# Fitting a nanobody to L-rhamnose mutarotase

How do you grip a surface where oily side chains lie among charges of both signs? Covering the oily parts is favorable, but burying a charge costs energy unless a partner replaces the water it loses. That is the problem at this site on L-rhamnose mutarotase from Bacillales.

The target sequence: MNATRQTMIRTAKLQPDKVDLYQKLHDGIPDINLKHMREAGIVSLRIFREGLTLFMIVETDSALEVSDRVVARELEERWHRLTGDCFAEFWTDANEIFNFSGT

The starting binder, a 119-residue nanobody: QVQLVESGGGLVQPGGSLRLSCAASGRTFRLYEMNWVRQPPGKGLEWVSGINPNGNSTTYADSVEGRFTIIRDNDKKMVYLQMTSLKTEDTAVYYCARTSMFTPKLYYEGQGTQVTVSS

Every structure and outcome here is computed, and none comes from an assay. Each candidate carries script-chosen mutations and is compared with the template, the best design so far. Numbering runs sequentially along each chain, without an antibody scheme, and CDR1, CDR2 and CDR3 are the nanobody's binding loops.

## Around the target's His80

In CDR1, Leu31 rests against target His80, Gly84, Phe87 and Phe90, while binder Tyr32 touches His80 and hydrogen-bonds to target Glu77. Is L31I/Y32R expected to keep, gain or lose binding?

Prediction: Likely to lose a great deal. No reliable bound structure emerges. Branching near the backbone or trading a ring for a charge could spoil the fit, but the effects cannot be separated.

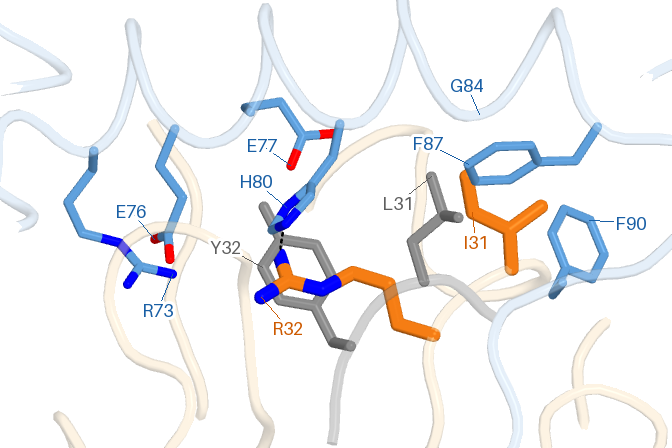
L31I/Y32R near target Glu77, His80 and Phe90, with old side chains gray, new ones orange and target residues blue. Each close-up shows one of several predicted models, with close polar atoms joined by dashes; the description keeps to bonds found in a majority of the models.

Ser100 in CDR3 lies against target Glu76 and His80, hydrogen-bonding to the latter. Does S100E give better predicted affinity than the template has?

Prediction: No, poorer affinity. The binder's placement becomes uncertain, perhaps because a longer, negative side chain is unwelcome beside Glu76.

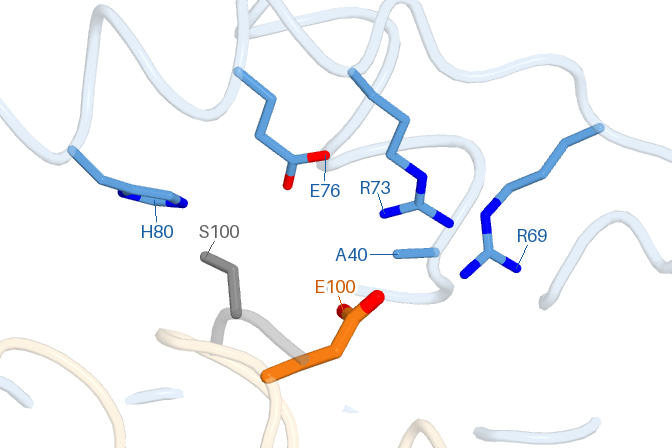
S100E beside target Glu76 and His80.

Binder Leu31 meets target His80, Gly84, Phe87 and Phe90. If we swap in L31F, does the modelled binder hold on any differently?

Prediction: Yes, it holds on better, and this becomes the template. Phe31 keeps those partners except Phe87, and binder Pro53 and Met101 replace Arg30 against target Phe90. A flat ring may suit this aromatic patch better than leucine does.

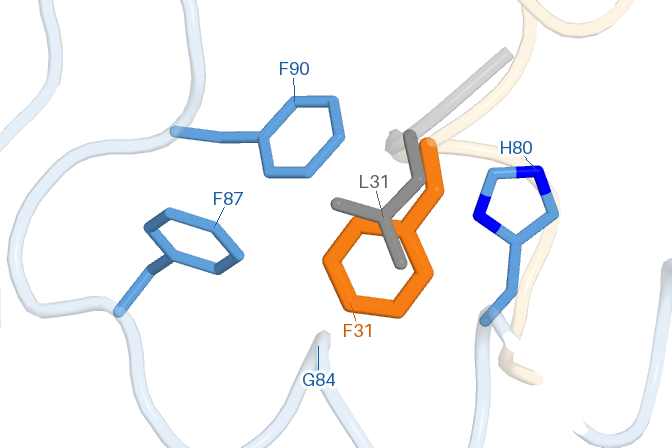
L31F among target His80, Gly84, Phe87 and Phe90.

## The target's strands and the Ala40 region

Ser57 in CDR2 hydrogen-bonds to target Asp93. True or false: S57K is predicted to make a weaker binder.

Prediction: False, it becomes stronger, and the mutation is carried forward. Lys57 lies against Asp93 and forms a salt bridge with it, so charge pairing is the likely benefit.

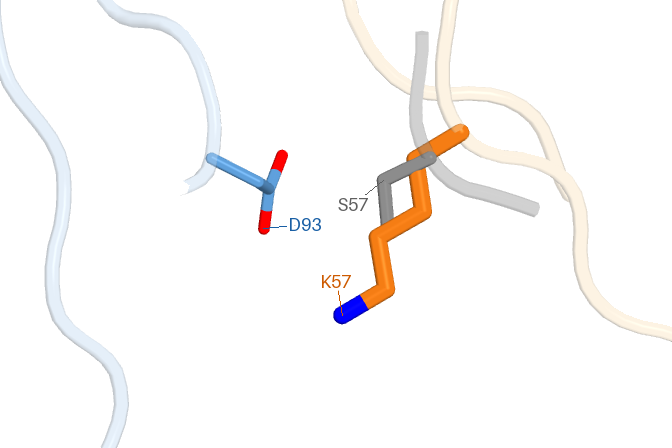
S57K next to target Asp93.

In CDR3, Pro104 touches target Ala40 and bonds through its backbone to target Arg69. Binder Tyr107 leans on target Val71 and Arg73, hydrogen-bonding to the Val71 backbone. What happens to computed binding with P104R/Y107K?

Prediction: It improves, and both mutations join the template. Arg104 keeps proline's contacts, hydrogen-bonds to the Ala40 backbone and reaches target Ile42 and Thr60. Lys107 retains only Arg73, and binder Arg98 loses its salt bridge to target Glu77. Arginine's reach plausibly helps, though this candidate cannot divide the credit.

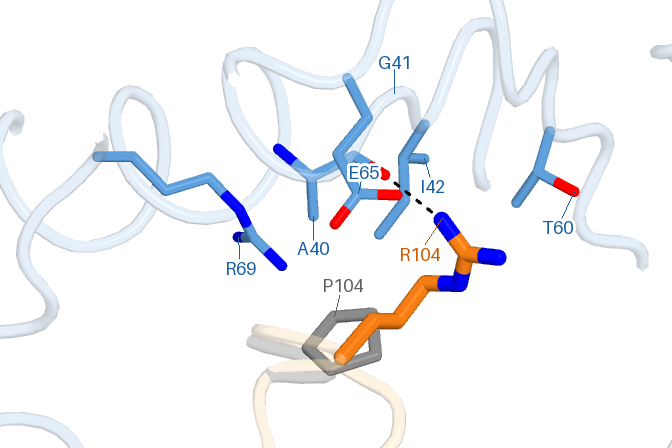
P104R with target Ala40, Ile42, Thr60 and Arg69.

Binder Phe31 sits against target His80, Gly84 and Phe90, and Asn52 in CDR2 hydrogen-bonds to target Asp93. How does F31Y/N52P stack up against the template on predicted binding?

Prediction: Far behind it, with no dependable bound arrangement. Proline cannot supply asparagine's hydrogen bond and may distort the loop, but the added hydroxyl at 31 could also contribute.

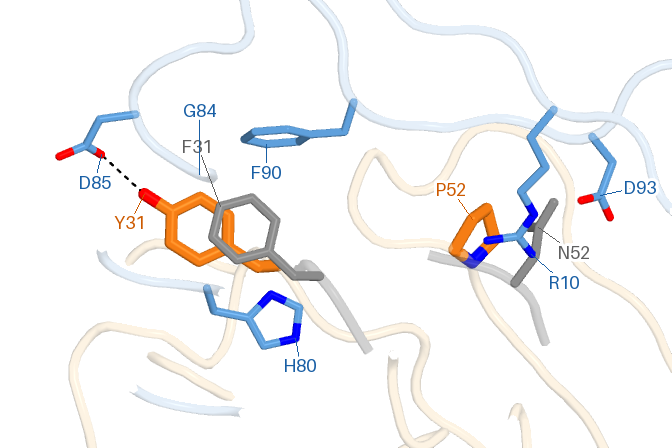
F31Y/N52P near target His80, Phe90 and Asp93.

Met101 in CDR3 nestles among target Met8, Arg10, Met56, Phe90 and Trp91. Should we expect M101Q to keep, gain or lose binding?

Prediction: Likely to lose heavily. Gln101 leaves that cluster and hydrogen-bonds to target His80. Binder Ser100 loses His80, and the salt bridge from binder Glu33 to Arg10 disappears. A polar amide seems a poor substitute for methionine in these largely oily surroundings.

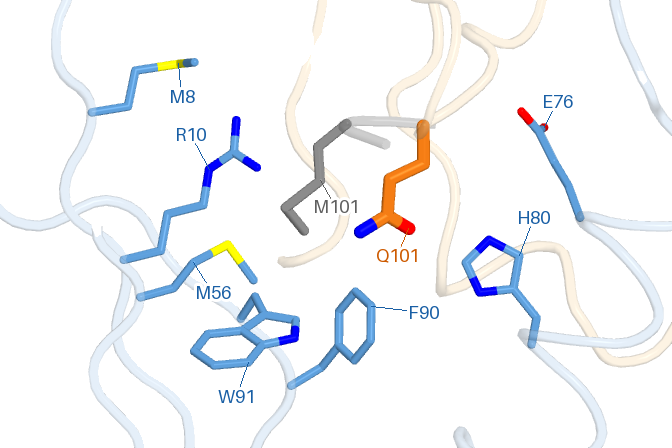
M101Q with target Met8, Arg10, Met56, His80 and Trp91.

Binder Asn52 hydrogen-bonds to target Asp93. Does N52D improve on the template's computed affinity?

Prediction: No, much poorer affinity. The binder shifts, Asp52 bonds to target Thr92 instead, and binder Arg30 takes over from Arg27 in pairing with target Asp85. Since the side chain hardly changes size, repulsion from Asp93 is the likely cause.

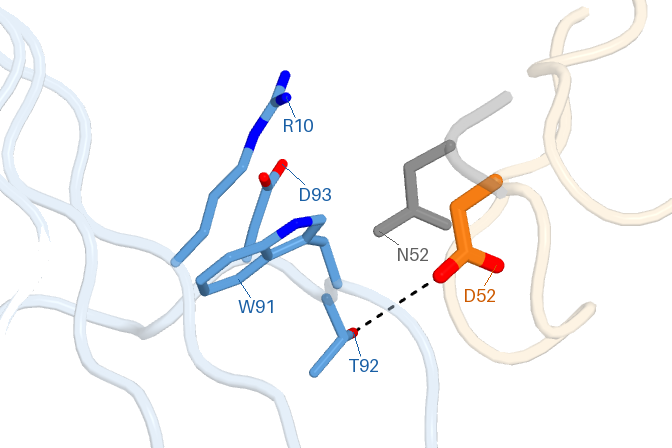
N52D beside target Thr92 and Asp93.

Binder Arg104 spans target Ala40, Ile42 and Thr60, with its backbone bonded to target Arg69. With R104T swapped in, does the modelled grip change?

Prediction: Yes, it loosens. Thr104 still touches Ala40 and hydrogen-bonds to Arg69, but loses Ile42, Thr60 and the bond to the Ala40 backbone. It is probably too short to reach them.

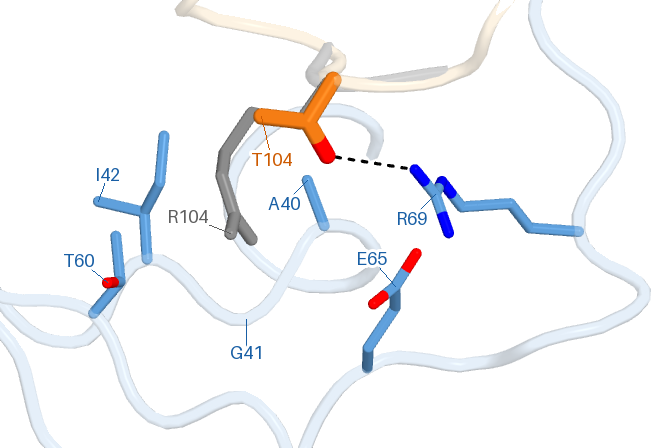
R104T near target Ala40, Ile42, Thr60 and Arg69.

In CDR3, Phe102 presses on target Met37, Leu45 and His80. Its neighbor Thr103 touches target His36, Val71 and Glu76, hydrogen-bonding to Glu76 and, through its backbone, to target Arg69. True or false: F102V/T103N weakens predicted binding.

Prediction: True, it becomes much weaker, and the complex cannot be modelled with confidence. Valine may leave hydrophobic space empty, and asparagine may fit threonine's niche poorly. Either could be responsible.

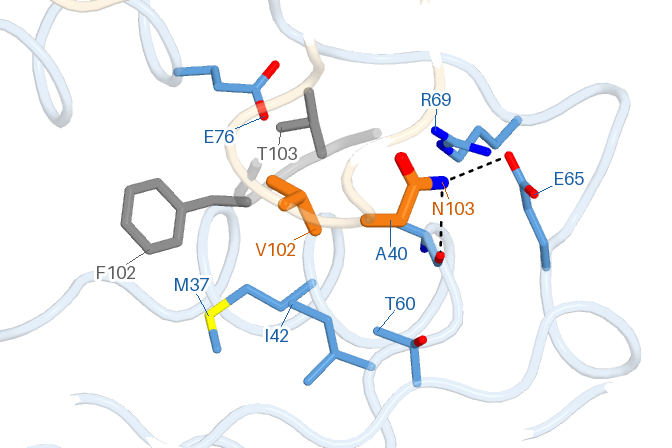
F102V/T103N with target Met37, Arg69 and Glu76.

Pro53 in CDR2 rests on target Phe90. What happens to expected binding if we go with P53R?

Prediction: Binding gets far weaker. There is no trustworthy structure to inspect, but a long, charged side chain might disturb the turn or be repelled by nearby target Arg10.

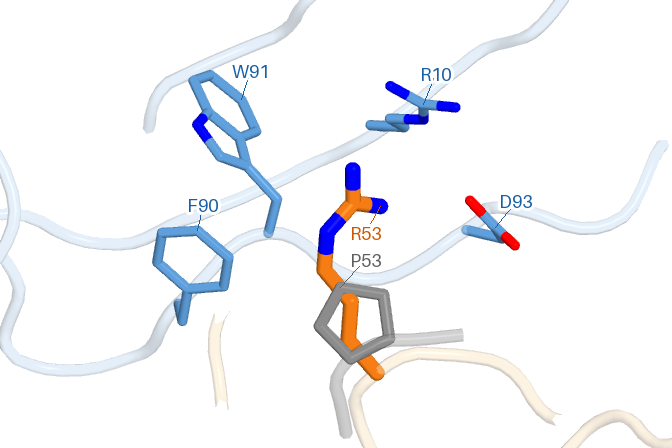
P53R near target Arg10, Phe90 and Trp91.

## From the target's Glu77 helix to Asp93

Arg98, at the base of CDR3, has no steady target contact in this template. Where does R98K stand against the template on computed binding?

Prediction: Far behind it. Lys98 gains a salt bridge to target Glu77, while binder Arg27 and Thr28 lose target Arg81, and Arg27 also loses target Asp85. The new pairing may come at the expense of CDR1's seating.

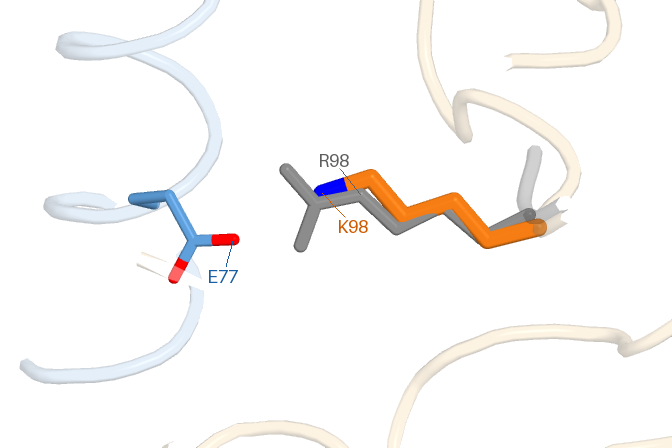
R98K beside target Glu77.

Binder Phe31 contacts target His80, Gly84 and Phe90, while binder Arg98 still lacks a lasting partner on the target. Is F31T/R98T expected to keep, gain or lose binding?

Prediction: Likely to gain, and the pair is carried forward. Thr31 touches His80 and Phe90 and adds a hydrogen bond to His80, while Thr98 makes no steady contact. Binder Arg30 returns to Phe90, and binder Asn54 pairs backbone to backbone with target Trp91. The new hydrogen bonds may help, but neither mutation can be credited alone.

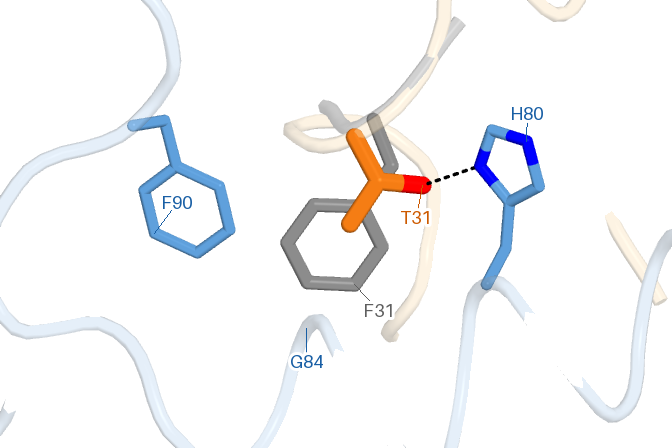
F31T with target His80, Gly84 and Phe90.

Binder Thr31 now engages target His80 and Phe90, and binder Lys57 lies against target Asp93. Does T31L/K57S, which restores both starting residues, give better predicted affinity?

Prediction: No, far poorer affinity. Leu31 recovers its original contacts but cannot hydrogen-bond to His80, and Ser57 bonds to Asp93 without offering a positive charge. The missing bond, the missing charge or both may explain the drop.

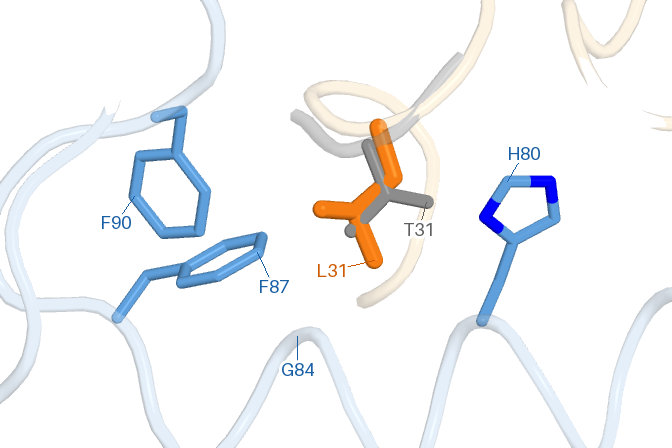
T31L among target His80, Gly84, Phe87 and Phe90.

Asn54 in CDR2 touches and hydrogen-bonds to target Thr92, besides its backbone pairing with target Trp91. If we swap in N54G, is the binder expected to hold on any differently?

Prediction: Not really; about the same as before, and the template keeps Asn54. Gly54 loses Thr92 but preserves the backbone bond, suggesting that the side chain adds little.

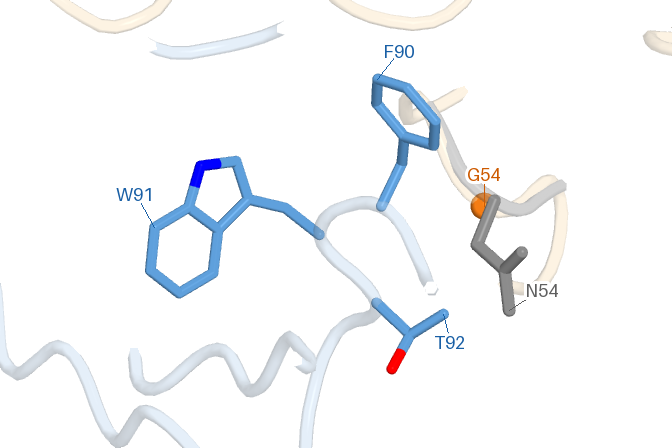
N54G next to target Trp91 and Thr92.

## The target's Ala40, Gly84 and His36 surfaces

Binder Arg104 contacts target Ala40, Ile42, Thr60 and Arg69. True or false: R104P makes a weaker binder in the model.

Prediction: True, far weaker, with no convincing bound structure. Because binder Lys107 stays in place, this isolates position 104. Together with the threonine result, it suggests that arginine's reach and its bond to the Ala40 backbone matter.

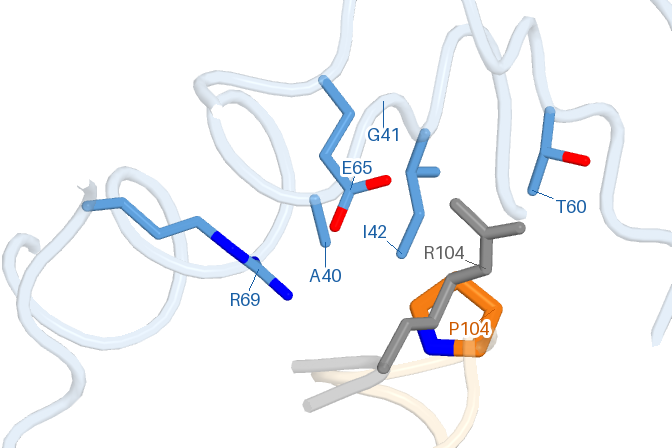
R104P near target Ala40, Ile42, Thr60 and Arg69.

Binder Thr31 hydrogen-bonds to target His80 and touches target Phe90. What does T31Y do to predicted binding?

Prediction: Binding gets weaker. Tyr31 lies against target His80, Gly84 and Phe90, trading the His80 hydrogen bond for one to the Gly84 backbone. Binder Arg30 loses Phe90, and binder Asn54 loses its pairing with target Trp91. The larger side chain may unsettle its neighbors in this template.

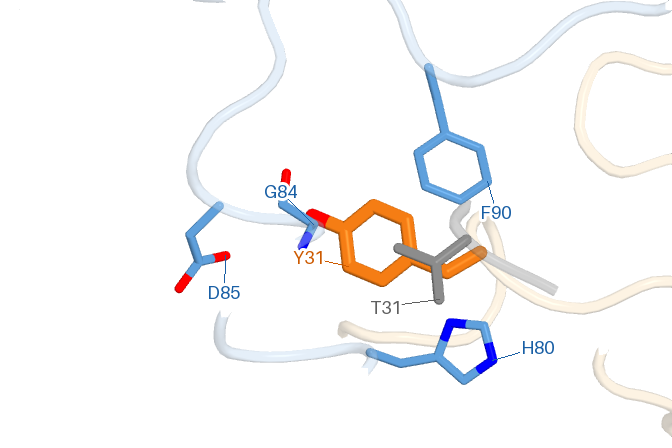
T31Y with target His80, Gly84 and Phe90.

Binder Thr103 fits among target His36, Val71 and Glu76, hydrogen-bonding to the glutamate. How does T103Y compare with the template on modelled binding?

Prediction: Behind it. Tyr103 adds contacts with target Asn33 and Met37 and hydrogen-bonds to Asn33 instead of Glu76. Meanwhile, binder Phe102 loses Met37 and binder Arg104 loses target Ile42, so the ring seems to gain its contacts at its neighbors' expense.

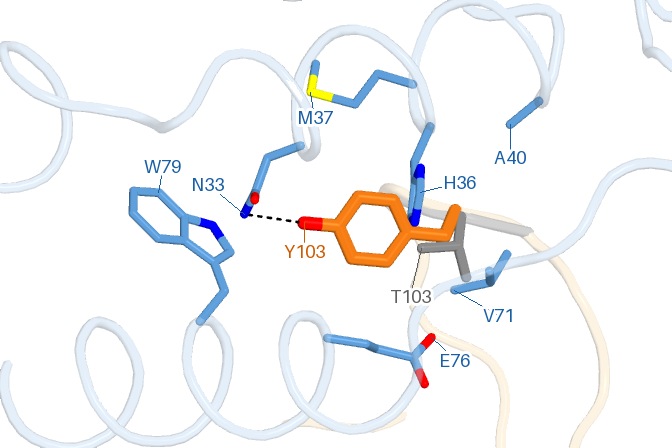
T103Y among target Asn33, His36, Met37 and Glu76.

## The whole interface

The best design overall is the template produced by F31T/R98T. Relative to the start it carries L31T/S57K/R98T/P104R/Y107K, and it is predicted to bind far better, with a confidently modelled interface.

Its sequence: QVQLVESGGGLVQPGGSLRLSCAASGRTFRTYEMNWVRQPPGKGLEWVSGINPNGNKTTYADSVEGRFTIIRDNDKKMVYLQMTSLKTEDTAVYYCATTSMFTRKLKYEGQGTQVTVSS

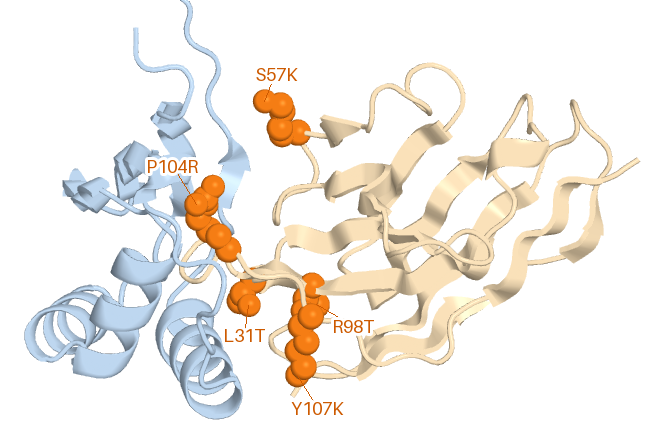
The final complex, with the target pale blue, the binder pale orange and side chains that differ from the start as orange spheres.

The predictions favor a hydrophobic center in CDR3, with Met101 against target Arg10 and Met56, and Phe102 against target Met37, Leu45 and Trp79, although Phe102 is never changed alone. On either side, they favor small hydroxyl-bearing residues: Ser100 bonding to target His80, and Thr103 to target Glu76. Binder position 104 does best with arginine, a long hydrogen-bond donor, over threonine or proline.

In CDR2, they favor neutral Asn52 and positive Lys57 near target Asp93, with proline kept at 53, while position 54 tolerates glycine. In CDR1, phenylalanine beats leucine at 31, and threonine, which bonds to target His80, does better still when introduced with binder Thr98.

The predictions argue against adding acids beside target Glu76 or Asp93. They also disfavor a polar amide at binder position 101, arginine at 53, lysine at 98, and tyrosine in place of threonine at 31 or 103. Those last substitutions each make a new bond yet lower predicted binding, so weigh any added contact against what the rest of the interface gives up.